# Tuning an antibody against Bartonella inositol monophosphatase

The target, inositol monophosphatase from Bartonella (possibly a single domain): MTETNEKKQYLHLVFGGELKNLKSNQFKNPDDLDVVGIFSSYQSAKEAWQAKAQSSVDNALQRYYIVDLHQFLDTETGDAE

The starting antibody Fv: VH: QVQLQESGPGLVKPSETLSLTCTVSGFSISTGYWHWVRQAPGKGLEWLGVILGSGDSAYNTPFTSRLTISVDTSKNQFSLKLSSVTAADTAVYYCARSLYDAFEHWGQGTLVTVSS VL: EIVLTQSPDFQSVTPKEKVTITCRASQSVSPYLHWYQQKPDQSPKLLIKHTDTLESGIPSRFSGSGSGTDFTLTINSLEAEDAATYYCQQSYNYPDTFGQGTKLEIK

Antibody residues are marked VH or VL, and unmarked residues belong to the target. Numbering runs sequentially along each chain rather than by an antibody convention. Every structure and binding outcome here is predicted by computation, and none is measured.

On one side of the site, VH CDR-H1 and CDR-H2 meet target loops bearing N21, L22, K23 and A60. On the other, VL covers the helix residues Y42, K46 and W49. CDR-H3, CDR-L1 and CDR-L3 reach a strand carrying R63 through I66. Each variant is built on the running best, initially the starting design.

## 1. VH L52W

Q: VH L52, in CDR-H2, rests against L22 and A60. What happens with tryptophan here?

A: Predicted binding is weaker, and the starting design stays. No reliable pose emerges, but the broad ring may fit these loops less well than leucine does.

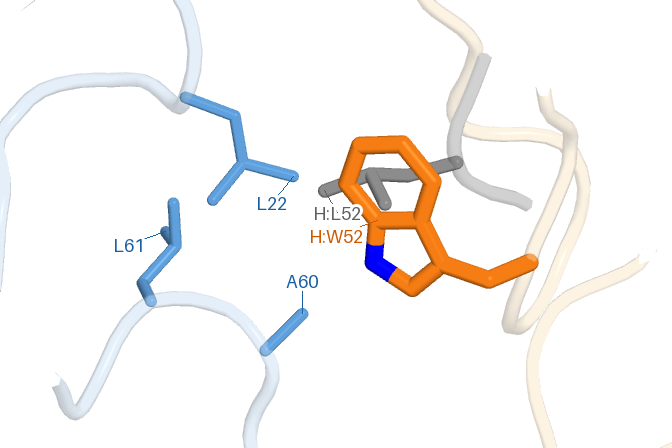
VH L52W near target L22, A60 and L61, with the old side chain gray, the new one orange and the target blue. Throughout, dashed lines are the polar contacts of just the one model drawn; only those that persist from model to model count as bonds in the text.

## 2. VH L52D, A58D, Y100Q and VL Y32F

Q: VH L52 and VH A58 both touch L22. VH Y100, in CDR-H3, leans on A53 and hydrogen-bonds to the Y64 backbone. VL Y32, in CDR-L1, bonds to that backbone, W49 and R63. How do these replacements fare together?

A: The variant scores far below the running best and is dropped. Its pose is uncertain and no replacement can be singled out, though a charge at VH 52 could be costly among nonpolar neighbors.

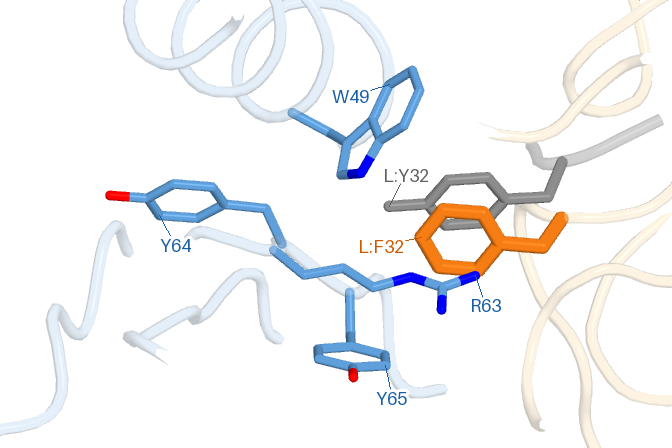
VL Y32F with target W49, R63, Y64 and Y65.

## 3. VH D56N

Q: VH D56, in CDR-H2, lies against N21 and L22 and hydrogen-bonds to the L22 backbone. What does its neutral counterpart do?

A: The replacement is computed to be unfavorable and is not kept. Asparagine retains the backbone bond and the N21 contact but stops packing against L22, while VL Y32 loses its bond to R63. Those losses may contribute.

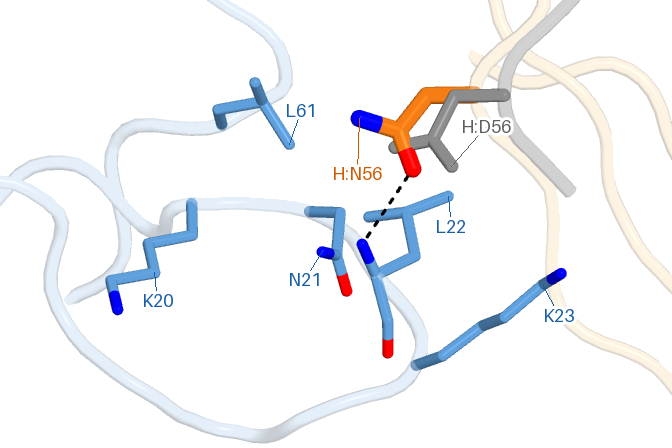
VH D56N beside target N21, L22 and K23.

## 4. VH L99N, Y100S and VL H50L, Y92E

Q: In CDR-H3, VH L99 grazes V57 and VH Y100 meets A53 and Y64. VL H50, in CDR-L2, contacts W49 and bonds through its backbone to K46, and VL Y92, in CDR-L3, rests on Y65. What follows from replacing all four?

A: This variant is expected to be a weaker binder and is set aside. The complex cannot be placed with confidence. Removing several rings that cover the target is one plausible cause.

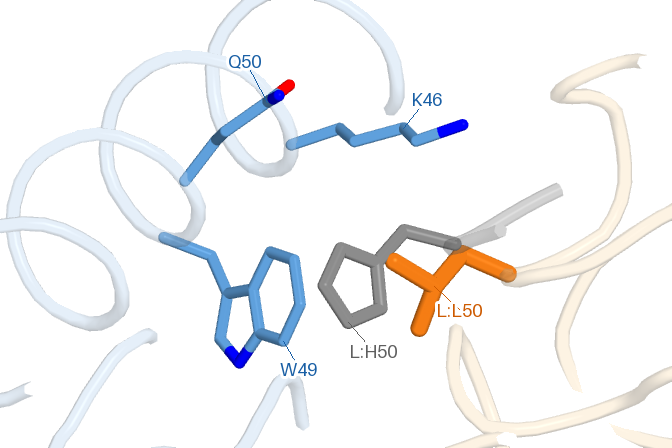
VL H50L with target K46, W49 and Q50.

## 5. VH L99I, Y100F and VL T53N, Y94S

Q: VH L99 skims V57, VH Y100 bonds to the Y64 backbone, VL T53 in CDR-L2 brushes Q50, and VL Y94 in CDR-L3 covers L22. How does this combination compare?

A: It scores below the running best, which stands. VL N53 gains hydrogen bonds to K46 and Q50, and VH F100 touches A53 and V57 but cannot bond to Y64. VH I99 has no steady contact, VL S94 only grazes its target loop, and VH D56 loses its N21 contact and L22 backbone bond. Together, the losses probably outweigh the gains.

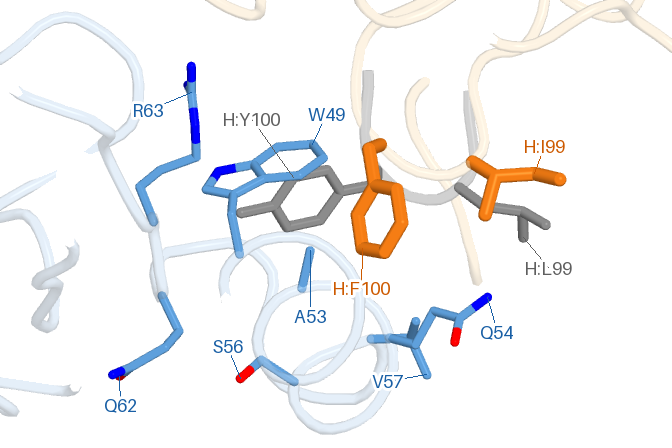
VH Y100F and L99I near target W49, A53 and V57.

## 6. VH L52K

Q: VH L52 offers L22 and A60 a nonpolar surface. What if it becomes a flexible, positively charged lysine?

A: Predicted binding is much weaker, so leucine remains. There is no dependable pose to inspect, but burying a charge against hydrophobic side chains would be expensive.

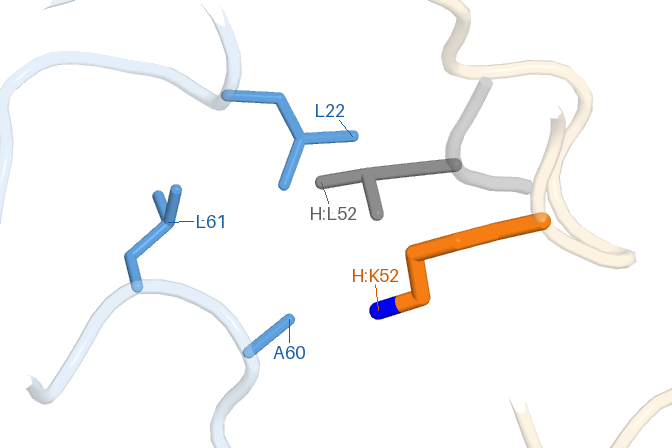
VH L52K with target L22, A60 and L61.

## 7. VH L52F

Q: How does phenylalanine, which is also hydrophobic, serve in place of VH L52 against L22 and A60?

A: It is computed to be strongly unfavorable and is discarded. The pose is again unresolved. Hydrophobicity alone seems insufficient, and leucine's branched shape may matter. Size cannot be the whole story, since the larger tryptophan costs less.

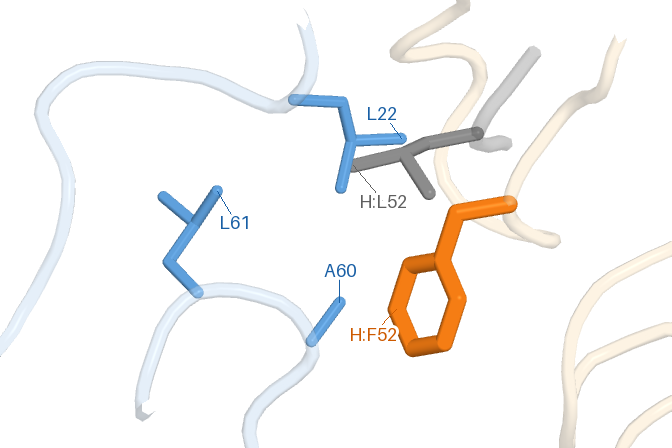
VH L52F with target L22, A60 and L61.

## 8. VH D56L

Q: VH D56 touches N21 and L22 and bonds to the L22 backbone. What does a nonpolar leucine do there?

A: Predicted binding is about the same, and aspartate stays. Leucine settles against L22 and L61, and the VH Y59 backbone gains a bond to K23. Meanwhile the bonds from VH Y33 to A60 and from VL Y32 to R63 disappear, as does VH L52 packing on L22. These shifts may cancel, suggesting that the charge at VH 56 is dispensable.

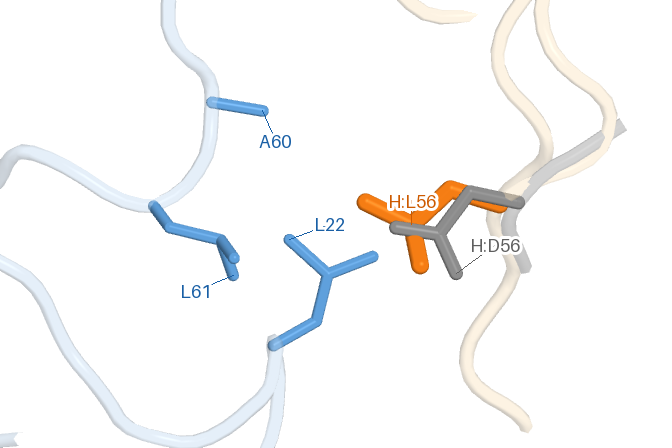
VH D56L near target L22, A60 and L61, with the old binder overlaid on the new pose.

## 9. VH D56S, L99K and VL Y32W, D52L

Q: VH D56 holds the L22 backbone, VH L99 grazes V57, and VL Y32 engages W49, R63 and Y64. VL D52, in CDR-L2, forms a salt bridge with K46. What comes of changing them together?

A: The variant is expected to be a far weaker binder and is dropped. Its placement is unreliable. Leucine cannot keep the salt bridge and tryptophan may crowd W49, but neither effect is isolated.

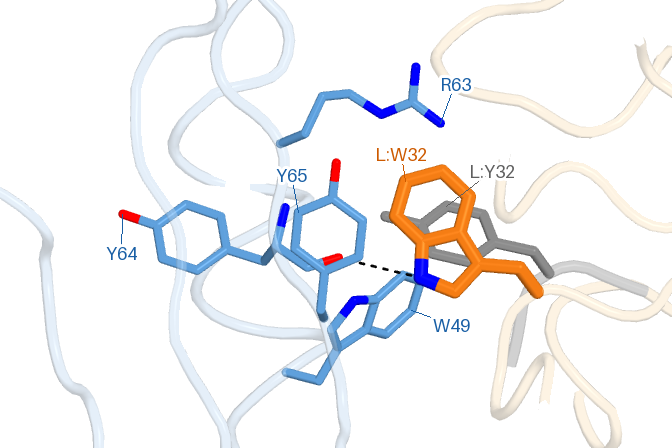
VL Y32W with target W49, R63, Y64 and Y65.

## 10. VH V50W, Y100I and VL S91H, Y92V

Q: VH V50, in CDR-H2, just reaches L22, and VH Y100 contacts A53 and Y64. In CDR-L3, the VL S91 backbone bonds to R63 and VL Y92 lies on Y65. How does redistributing their bulk turn out?

A: It scores far below the running best and is not carried forward. No trustworthy pose results. Enlarging small residues could cause clashes, while shrinking the tyrosines could leave gaps.

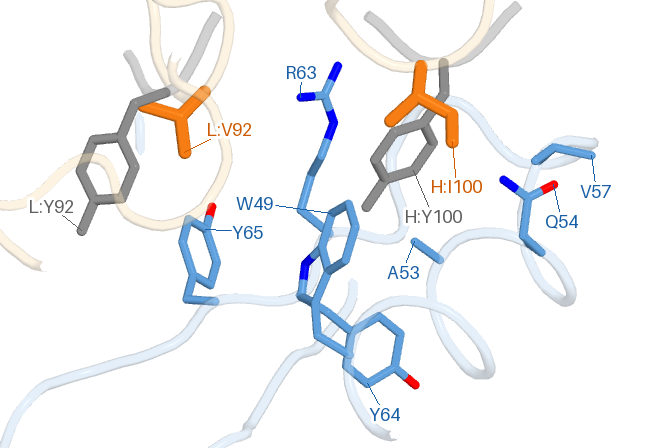
VH Y100I and VL Y92V near target A53, R63, Y64 and Y65.

## 11. VH Y100K

Q: VH Y100 leans on A53 and hydrogen-bonds to the Y64 backbone. What happens with lysine in this CDR-H3 position?

A: Predicted binding is stronger, and this becomes the running best. Lysine bonds to the backbones of S56, N59 and Q62, and the VL Y92 backbone gains a bond to R63. Backbone carbonyl oxygens carry partial negative charge, so a cluster of them likely suits lysine's ammonium tip.

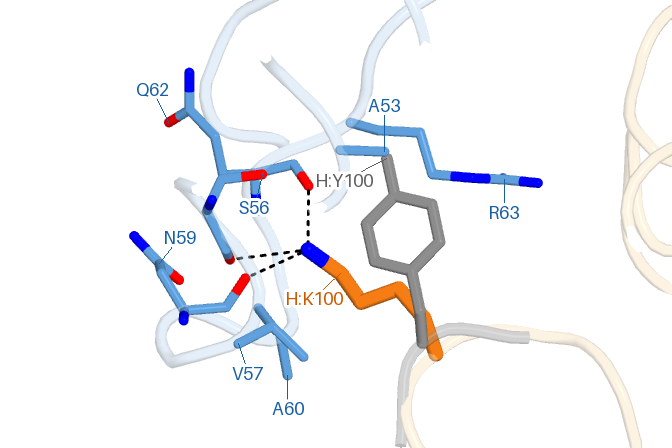
VH Y100K among target A53, S56, N59 and Q62.

## 12. VL T53E

Q: In the running best, VL T53 only brushes K46 and Q50 on the helix. What does glutamate change?

A: The variant scores about level with the running best, so threonine stays. Glutamate forms a salt bridge with K46 and a hydrogen bond to Q50. These may merely repay the cost of shedding water, and K46 already has a partner in VL D52.

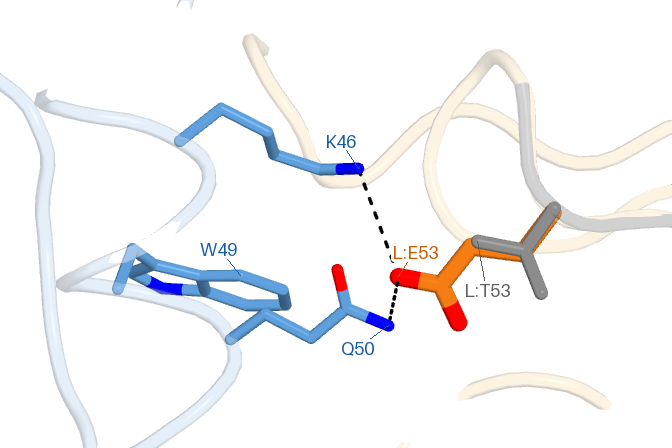
VL T53E with target K46, W49 and Q50.

## 13. VH L52W, D56W and VL P31W, H50W

Q: VH L52 and VH D56 both contact L22. VL P31, in CDR-L1, nestles against K46, W49 and I66, and VL H50 meets K46 and W49. What if all become tryptophan?

A: The set is computed to be strongly unfavorable and is rejected. No convincing pose forms. So much bulk probably overfills both sides of the site, and VH L52W is already unfavorable alone.

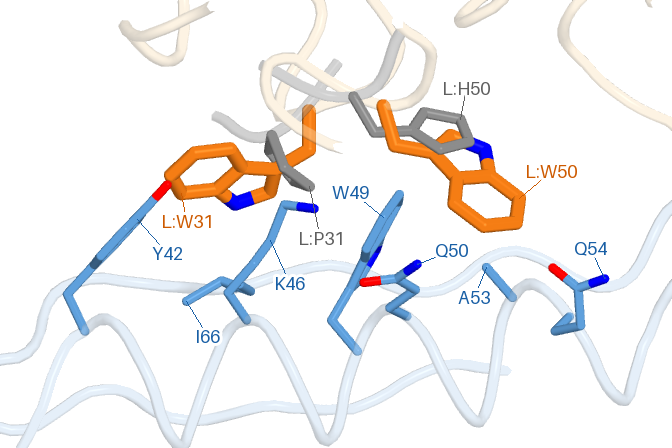
VL P31W and H50W near target Y42, K46, W49 and I66.

## 14. VH Y33W, V50L, K100Y and VL P31A

Q: VH Y33, in CDR-H1, touches A60 and bonds to its backbone, and VH V50 grazes L22. VH K100 bonds to S56, N59 and Q62, while VL P31 sits against K46, W49 and I66. Where do these replacements lead?

A: Predicted binding is much weaker, leaving the running best unchanged. The pose is too uncertain to read. Reverting the lysine likely contributes, though the other replacements may add costs of their own.

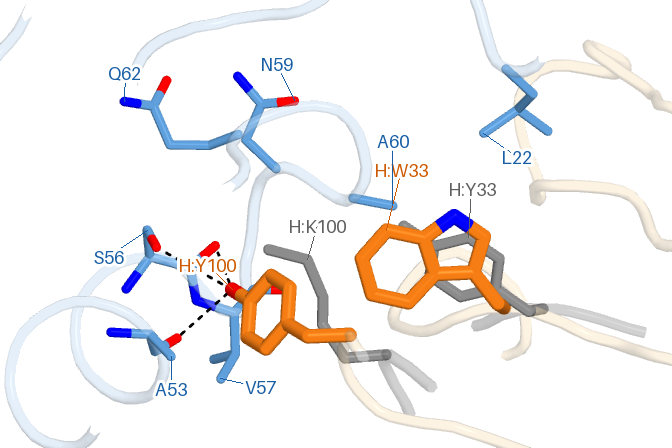
VH K100Y and Y33W near target S56, N59, A60 and Q62.

## 15. VH A58D and VL Y32F, T53E, Y92L

Q: VH A58 touches L22, VL Y32 bonds to W49, R63 and Y64, and VL T53 skims K46 and Q50. VL Y92 covers Y65 and bonds through its backbone to R63. What is the result of replacing these four?

A: The variant is expected to be a stronger binder and becomes the running best. VH D58 lies against K23, and VL F32 gives up the tyrosine's hydrogen bonds but packs against W49, R63 and Y65. VL E53 pairs with K46 and bonds to Q50, while VL L92 keeps its predecessor's contacts. Elsewhere, VH D101 gains a salt bridge with R63, VH Y33 reaches L22, and VH L52 leaves A60.

Removing the VL 32 hydroxyl may free R63 for its new partner, but no single replacement can take the credit. VH A58D and VL Y32F also appear in variant 2, so that result probably reflects their companions or their context.

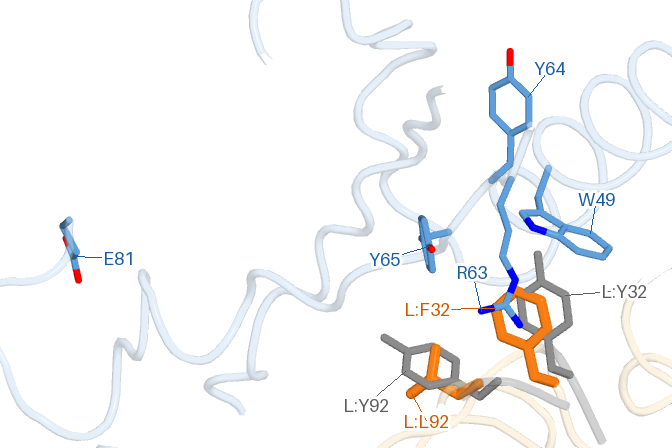
VL Y32F and Y92L near target W49, R63, Y64 and Y65.

## The resulting design

The overall best is variant 15: VH: QVQLQESGPGLVKPSETLSLTCTVSGFSISTGYWHWVRQAPGKGLEWLGVILGSGDSDYNTPFTSRLTISVDTSKNQFSLKLSSVTAADTAVYYCARSLKDAFEHWGQGTLVTVSS VL: EIVLTQSPDFQSVTPKEKVTITCRASQSVSPFLHWYQQKPDQSPKLLIKHTDELESGIPSRFSGSGSGTDFTLTINSLEAEDAATYYCQQSLNYPDTFGQGTKLEIK

It carries VH A58D and Y100K with VL Y32F, T53E and Y92L. Its predicted binding is far stronger than that of the starting design, and its interface is modelled with confidence.

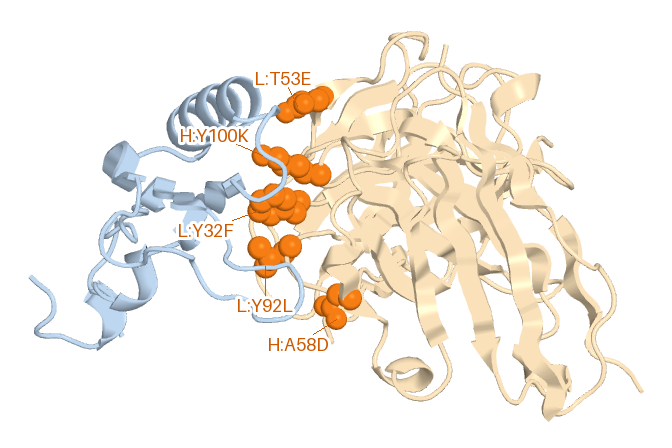
The whole final complex, with the target pale blue, the binder pale orange and the replaced side chains as orange spheres.

## What this target wants

At the target's loops, the predictions favor lysine at VH 100, donating hydrogen bonds to the backbones of S56, N59 and Q62. They also favor leucine at VH 52 against L22, supported by tyrosines at VH 33 and VL 94. VH 56 accepts aspartate or leucine better than asparagine.

Along the strand and helix, the favored design places phenylalanine at VL 32 and proline at VL 31 against W49, with a hydrophobic side chain at VL 92 on Y65. Acidic residues meet the target's positive charges: VH D101 pairs with R63, and VL D52 and VL E53 with K46, although VL T53E alone changes little.

The predictions argue against aromatic or charged residues at VH 52 and, less specifically, against adding bulky rings or stripping established contacts at several positions at once.